Mutating an antibody Fv against a DUF7683 domain-containing protein

The target was a DUF7683 domain-containing protein from Gammaproteobacteria.

Target sequence: MTHVIYAFDRSTEALIFEVPISAENIEQLRVIMKWNDAEDELYGYDLDFQQLAQLETLTGKYFYDPQYDYQLASYGN

Starting Fv, numbered sequentially along each chain: VH: EVQLQESGPSLVKPSQTLSLTCSVTGDSLSDIYWSWIRKFPGNKLEYMGYIISSGSTSYHPSLKSRISITRDTSKNQHYLQLSSVTTEDTATYYCANSPPPYWGEGTLVTVSA VL: DIVLTQSPATLSVTPGDSVSLSCRASQSVDYYLHWYQQKSHESPRLLIKYASFLESGIPSRFSGSGSGTDFTLSINSVETEDFGMYFCQQIYSPDRTFGGGTKLEIK

The two are predicted to dock like this:
Amino acid sequence: MTHVIYAFDRSTEALIFEVPISAENIEQLRVIMKWNDAEDELYGYDLDFQQLAQLETLTGKYFYDPQYDYQLASYGN
Amino acid sequence: EVQLQESGPSLVKPSQTLSLTCSVTGDSLSDIYWSWIRKFPGNKLEYMGYIISSGSTSYHPSLKSRISITRDTSKNQHYLQLSSVTTEDTATYYCANSPPPYWGEGTLVTVSA
Amino acid sequence: DIVLTQSPATLSVTPGDSVSLSCRASQSVDYYLHWYQQKSHESPRLLIKYASFLESGIPSRFSGSGSGTDFTLSINSVETEDFGMYFCQQIYSPDRTFGGGTKLEIK
């Protein structure tokens, strides 16, 4: 299971960039997303401000910009 | 442990184009944004703009007519060009990843006849 | 442009004092405000992101609060390494304006 943050331009809806989440961070990712069941990890999620701030801390990368919308995506390897 | 280092001329004449290079070392694959920020005499900071990996840019509205930020991914460098400079463009220029920025050491550029 | 006004311009204190630094925005920036410290001959470093989130590696004596137009950076029991300039920055709008700074200096 691979997780990635996608950033979309609000006006064009184009994918602008992505931020992969390392598999070693899965336990903290589950806490941030408040996932309770394994099935929760299979969906895509819109990310709110608080989740984005925590994901920046988790990944060690700074990516937030108000001009973009962010989603967490999950896919199998 | 990304390291950023600015380079370029320290003296530029009015009406010329200011050109600076930011060289990035360390874990460059983690960089999302490449940005420029300047600090004027008197401790005023101005966020100038950024470029991302797709080549998309965003510029401070007051600079949009004179600024260009570009990058060369093969050299792991990004560049600032500011055209039609005046003495009011004298500042310490920082490259950074943004936002919030992880800052380079800064380079003073003086615009003087 | 969104203008950020920092006060006081200078704050003289003795180590061990607790202080609060103000940043006020000309219009709401919600919680999209960062705090930076810049010591002499150093580049700025991030202290607080999004008004209240303490950056990793920053001592817990630093804290941030506020939203909308009024923001505060608090330092509980100032240490000698804390003297320097403090800046707020909004990232709500594309101009990403910085405040004019507050100088924290030894009394």

Nothing was measured in a laboratory: all structures were predicted, and each outcome was judged from a computed score for the interface.

1. Heavy-chain Y33N with light-chain R96N was inferior to the starting design by the score. Small amides replaced an aromatic ring in CDR-H1 and a positive charge in CDR-L3. Neither design had a reliable docked position, so contacts could not explain the difference. The start remained the running best.

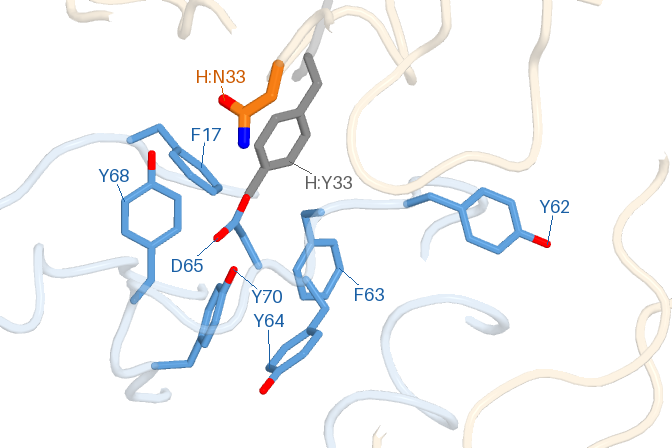
Heavy-chain Y33N near target F17, F63, D65 and Y68, with the old side chain gray, the new one orange and target residues blue. Each close-up shows one of several predicted models, with close polar atoms joined by dashes; the discussion ignores those that don't recur across predictions.

2. Heavy-chain S30Y with light-chain E55K underperformed in silico. The mutations added bulk to CDR-H1 and reversed a charge in CDR-L2. The binding mode stayed uncertain, offering no structural explanation, and both were dropped.

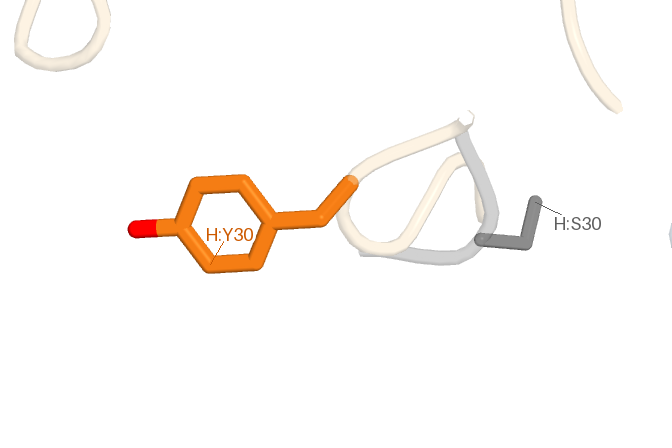
Heavy-chain S30Y, with the old binder laid onto the new pose and no target residue close enough to be drawn.

3. The light-chain pair K49Y and E55D was predicted to bind worse than the start. A framework lysine became aromatic and a CDR-L2 acid became shorter. Again the model could not place the antibody with confidence, and the running best was unchanged.

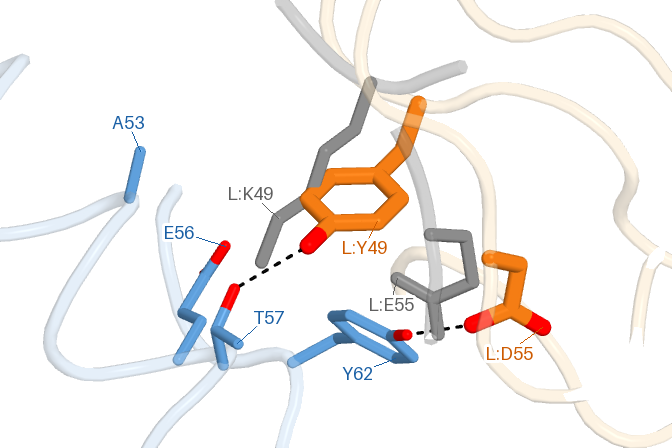
Light-chain K49Y and E55D with target A53, E56, T57 and Y62.

4. With heavy-chain S53Y and P99Y, predicted affinity increased greatly. A well-defined complex emerged. In CDR-H2, Y53 lay against target strand residue F17. In CDR-H3, Y99 packed against target E56 and Y62 and hydrogen-bonded to E56. Tyrosine offers a broad ring and a hydrogen-bond donor, which probably suited this mixed aromatic and acidic surface, although the two mutations' shares could not be separated. This mutant became the running best.

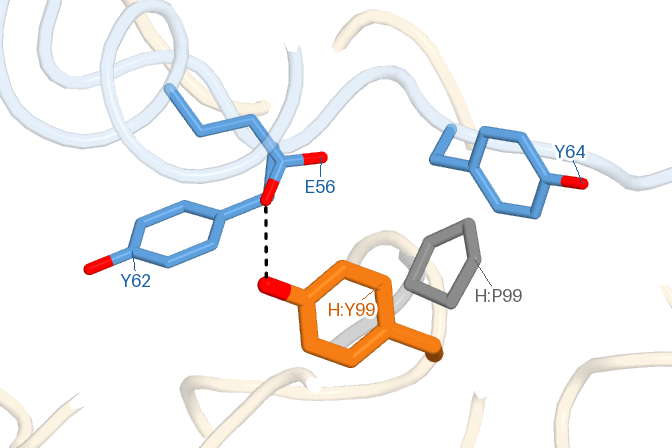
Heavy-chain P99Y with target E56, Y62 and Y64.

5. Heavy-chain Y33K with light-chain Y31A was predicted to be severely damaging. Y33 had nestled among target F17, F63, D65 and Y68 and hydrogen-bonded to the F63 backbone, while Y31 in CDR-L1 had touched target F49. The mutant could no longer be docked reliably. Lysine and alanine were presumably poor substitutes for rings on these aromatic patches, and neither was kept.

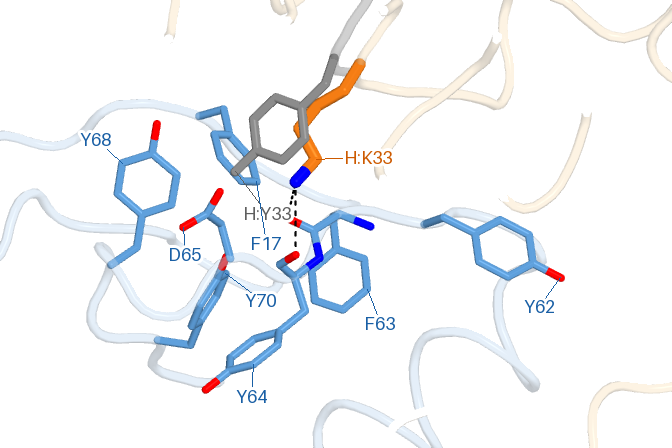
Heavy-chain Y33K with target F17, F63, D65 and Y68.

6. Predicted affinity decreased with heavy-chain Y102F and light-chain R96G. In CDR-H3, F102 did not keep the tyrosine's contact with target Y62, and glycine gave up the arginine's salt bridge to target D65. Heavy-chain S98 and Y99 also lost their hydrogen bonds to the target. Light-chain L46 and K49 gained contact with Y62, apparently too little to compensate, so mutant 4 stayed in place.

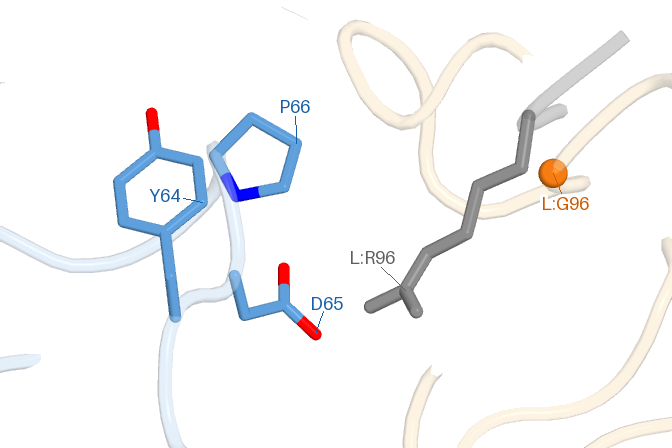
Light-chain R96G with target Y64, D65 and P66.

7. Heavy-chain F33 and light-chain Q53, introduced by Y33F and F53Q, made a mutant that was inferior by the score. F33 kept the tyrosine's packing partners but, lacking a hydroxyl, lost the bond to the target F63 backbone. In CDR-L2, F53 had rested on target F49, Q50 and A53, whereas glutamine only grazed F49 and A53. Either loss could have mattered, and the pair was discarded.

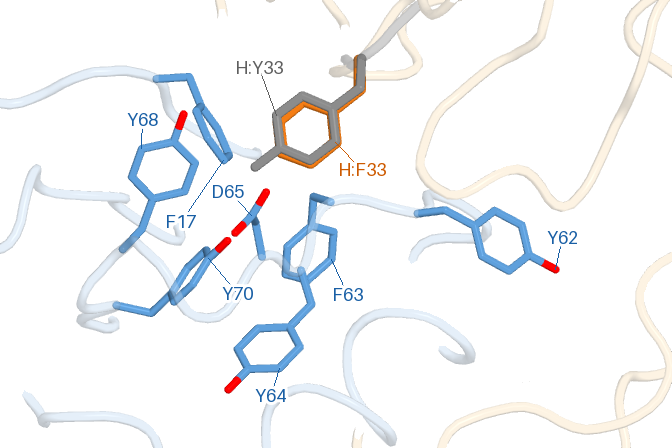
Heavy-chain Y33F with target F17, F63, D65 and Y68.

8. Heavy-chain Y99F with light-chain Y50E underperformed by a wide margin in silico. Both tyrosines had hydrogen-bonded to target E56, and Y50 in CDR-L2 had also covered target F49, A53 and Y64. No dependable pose remained. Removing both donors and placing a negative charge near E56 was a plausible cause. Both tyrosines were retained.

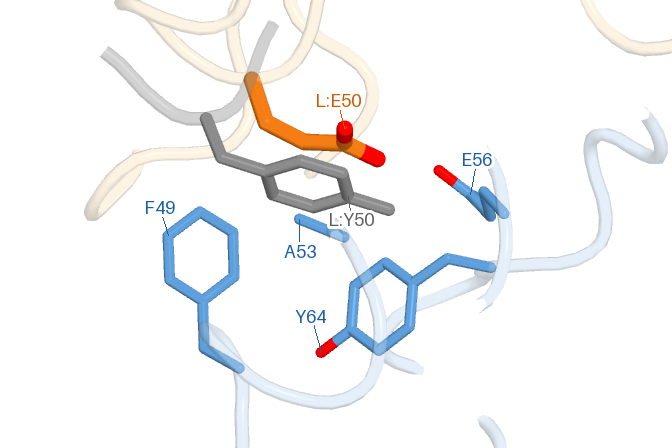
Light-chain Y50E with target F49, A53, E56 and Y64.

9. The heavy-chain combination of Y99P and P101H was predicted to bind worse. The restored proline still touched target Y62 but could not hydrogen-bond to E56. H101 kept its predecessor's packing against Y62 and added a hydrogen bond, yet heavy-chain S98 and Y102 lost hold of that residue. The new bond seemingly did not repay these losses in CDR-H3, and mutant 4 remained the running best.

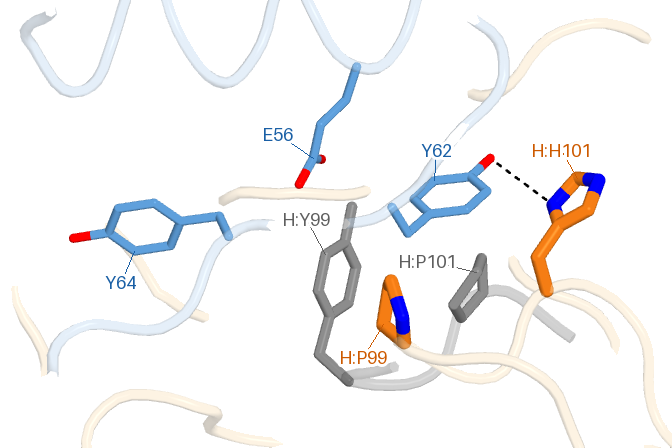
Heavy-chain Y99P and P101H with target E56, Y62 and Y64.

10. Heavy-chain I52V with S56T outperformed the running best in silico. In CDR-H2, I52 had only brushed target I16 and Y68, whereas the shorter valine packed against F17. S56 had made no lasting contact, but threonine, with its extra methyl group, met target I16. Heavy-chain S54 gained a hydrogen bond to the I16 backbone, and light-chain I91 reached target P66. A closer fit to the strand appeared to outweigh the losses, which included heavy-chain Y33's contact with F17 and its bond to F63. Both mutations were carried forward.

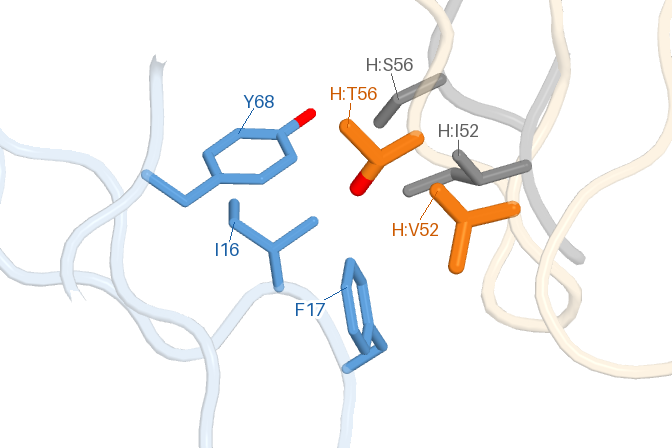
Heavy-chain I52V and S56T with target I16, F17 and Y68.

11. Heavy-chain S54A with light-chain Y32H was predicted to be tolerated, with little change. Alanine lost the hydrogen bond to the target I16 backbone. In CDR-L1, histidine preserved the tyrosine's bond to target Y64 and its packing with Y64 and P66, but did not reach F49. The lost contacts therefore seemed dispensable in this combination. Mutant 10 remained the running best.

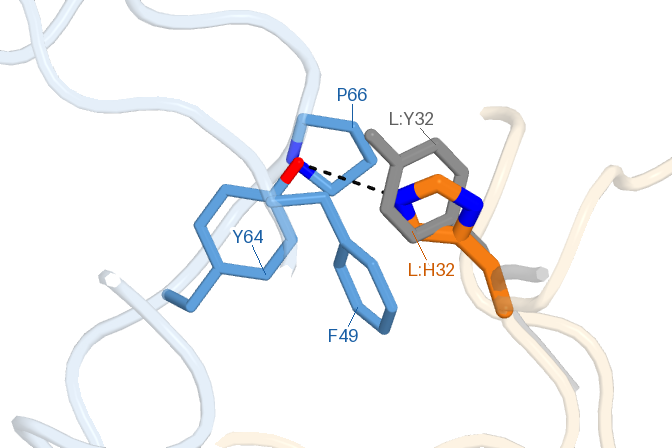
Light-chain Y32H with target F49, Y64 and P66.

12. Pairing heavy-chain Y33F with light-chain R96S decreased predicted affinity. F33 touched target F17 and Y68 as well as the tyrosine's partner F63, but serine left target D65 without its salt bridge. Heavy-chain Y99 also lost its bond to target E56, as it had in mutant 6. Broader packing at position 33 apparently could not offset these losses, and the mutant was set aside.

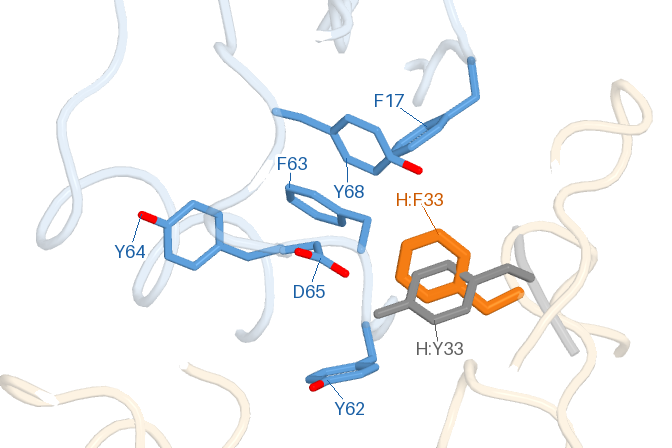
Heavy-chain Y33F with target F17, F63, D65 and Y68.

13. Heavy-chain I32V with light-chain R96F was about level with the running best by the score. In CDR-H1, valine kept target F17 and F63 but lost isoleucine's contacts with V19 and K61. F96 traded the salt bridge for packing against target D65 and P66. Set beside the glycine and serine mutants, this suggested that a large side chain could stand in for the charge, though the accompanying mutations differed. Neither mutation was adopted.

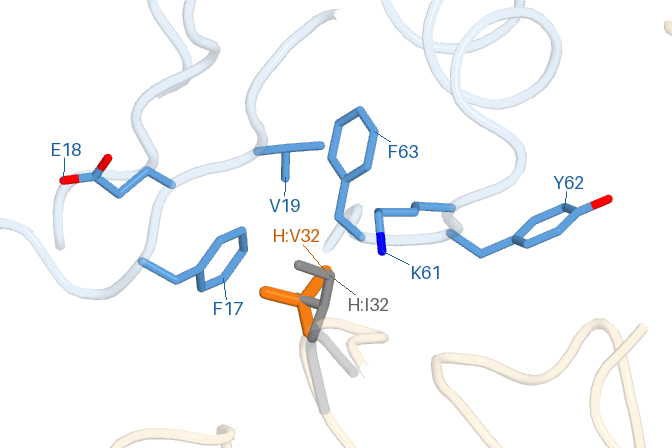
Heavy-chain I32V with target F17, V19, K61 and F63.

14. Heavy-chain S28T and Y53W together were predicted to be damaging. Position 28 in CDR-H1 made no stable target contact with either side chain. Y53 had packed against target F17 and hydrogen-bonded to the E18 backbone, while tryptophan held neither. The larger ring's poor fit along the strand was thus the likelier cause, and mutant 10 was kept.

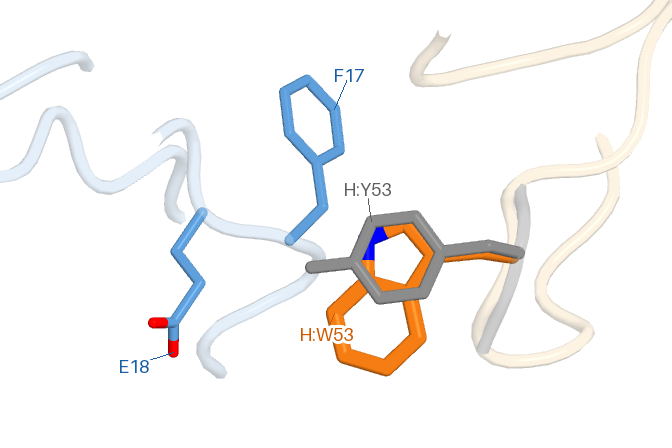
Heavy-chain Y53W with target F17 and E18.

15. The mutant carrying heavy-chain Y50R and Y102D was predicted to bind much worse. In CDR-H2, Y50 had hydrogen-bonded to target D65, Q67 and Y68. Arginine formed a salt bridge to D65 and kept the bond to Y68, but lost Q67, as did heavy-chain S58. D102 made none of the tyrosine's contact with target Y62. A new charge pair evidently did not make up for the disruption along this target loop, and the running best stood.

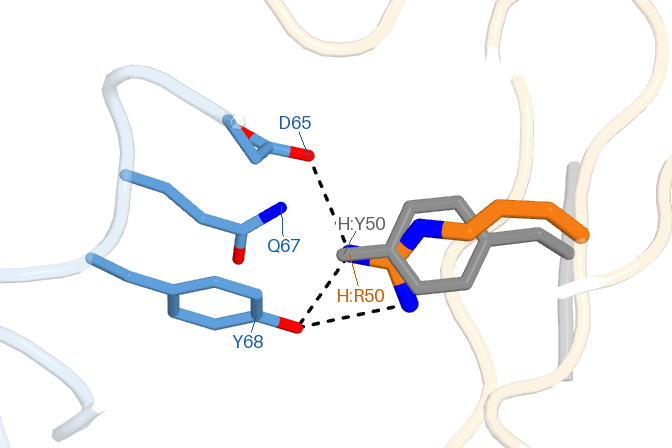
Heavy-chain Y50R with target D65, Q67 and Y68.

16. Light-chain Y32D with F53I was superior by the score. Y32 had packed against target F49, Y64 and P66 and hydrogen-bonded to Y64, whereas aspartate touched only P66. F53 had lain against target F49 and A53, whereas isoleucine merely skimmed A53. Heavy-chain Y50 also lost its bond to target Q67. The contacts therefore did not explain the gain. This mutant became the running best.

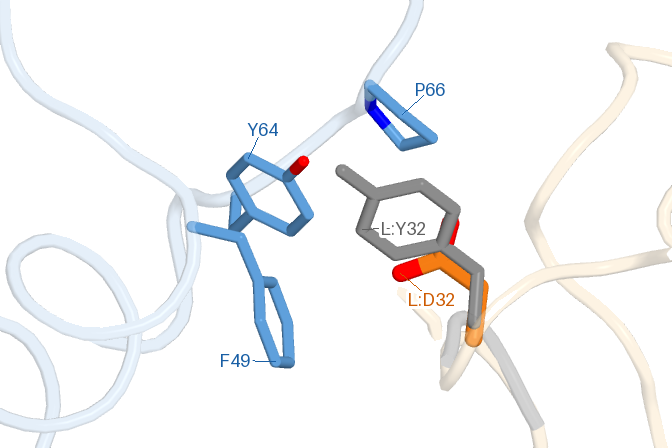
Light-chain Y32D with target F49, Y64 and P66.

17. Predicted affinity decreased sharply with heavy-chain Y99P and light-chain D32Y. Y32 recovered its contacts with target F49 and Y64, but P99 again lacked the hydrogen bond to target E56, and heavy-chain S98 lost its bond to the target Y62 backbone. Because Y32 had been present in earlier running bests and P99 had also featured in mutant 9, the proline was the stronger suspect. Neither reversal was kept.

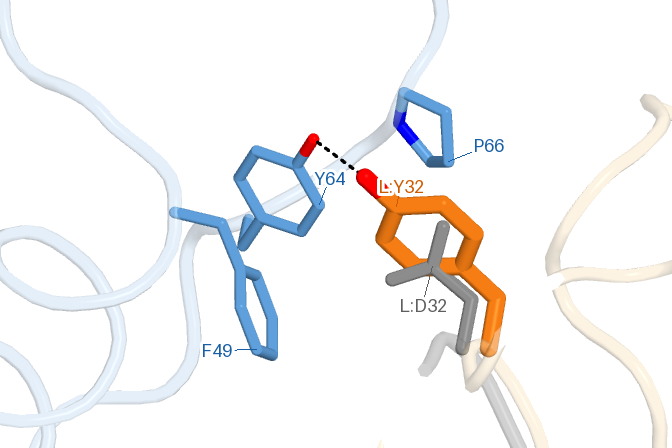
Light-chain D32Y with target F49, Y64 and P66.

Mutant 16 was the best design overall and was predicted to bind far better than the start, with a confidently modelled interface. It carried heavy-chain I52V, S53Y, S56T and P99Y and light-chain Y32D and F53I.

Final sequence: VH: EVQLQESGPSLVKPSQTLSLTCSVTGDSLSDIYWSWIRKFPGNKLEYMGYIVYSGTTSYHPSLKSRISITRDTSKNQHYLQLSSVTTEDTATYYCANSYPPYWGEGTLVTVSA VL: DIVLTQSPATLSVTPGDSVSLSCRASQSVDYDLHWYQQKSHESPRLLIKYASILESGIPSRFSGSGSGTDFTLSINSVETEDFGMYFCQQIYSPDRTFGGGTKLEIK

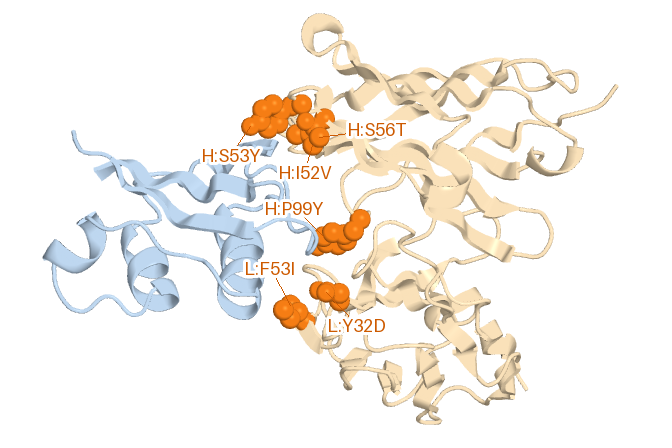
The final complex, with the target pale blue, the binder pale orange and side chains that differ from the start as orange spheres.

The predictions favored a binder that spanned three parts of the target, although paired mutations left individual contributions uncertain. On the helical surface, target E56 was best served by tyrosine donors at heavy-chain 99 and light-chain 50, with a salt bridge from light-chain K49, while light-chain Y31 and Y50 covered target F49. Along the strand from I16 to V19, the favored heavy-chain residues were compact, branched V52 and T56, aliphatic I32, and Y53, which combined ring packing with a backbone hydrogen bond. On the loop from K61 to Y68, heavy-chain S98, Y99, P101 and Y102 gathered around target Y62, and heavy-chain Y33 and Y50 supplied further hydrogen bonds. Target D65 suited a large partner at light-chain 96, either arginine or phenylalanine.

The predictions disfavored combinations that replaced the tyrosines at heavy-chain 33, 50, 99 or 102, enlarged heavy-chain 53 to tryptophan, put an acid at light-chain 50 or shrank light-chain 96. Rings were not needed everywhere, however: at light-chain 32 and 53, aspartate and isoleucine together were favored despite touching less of the target.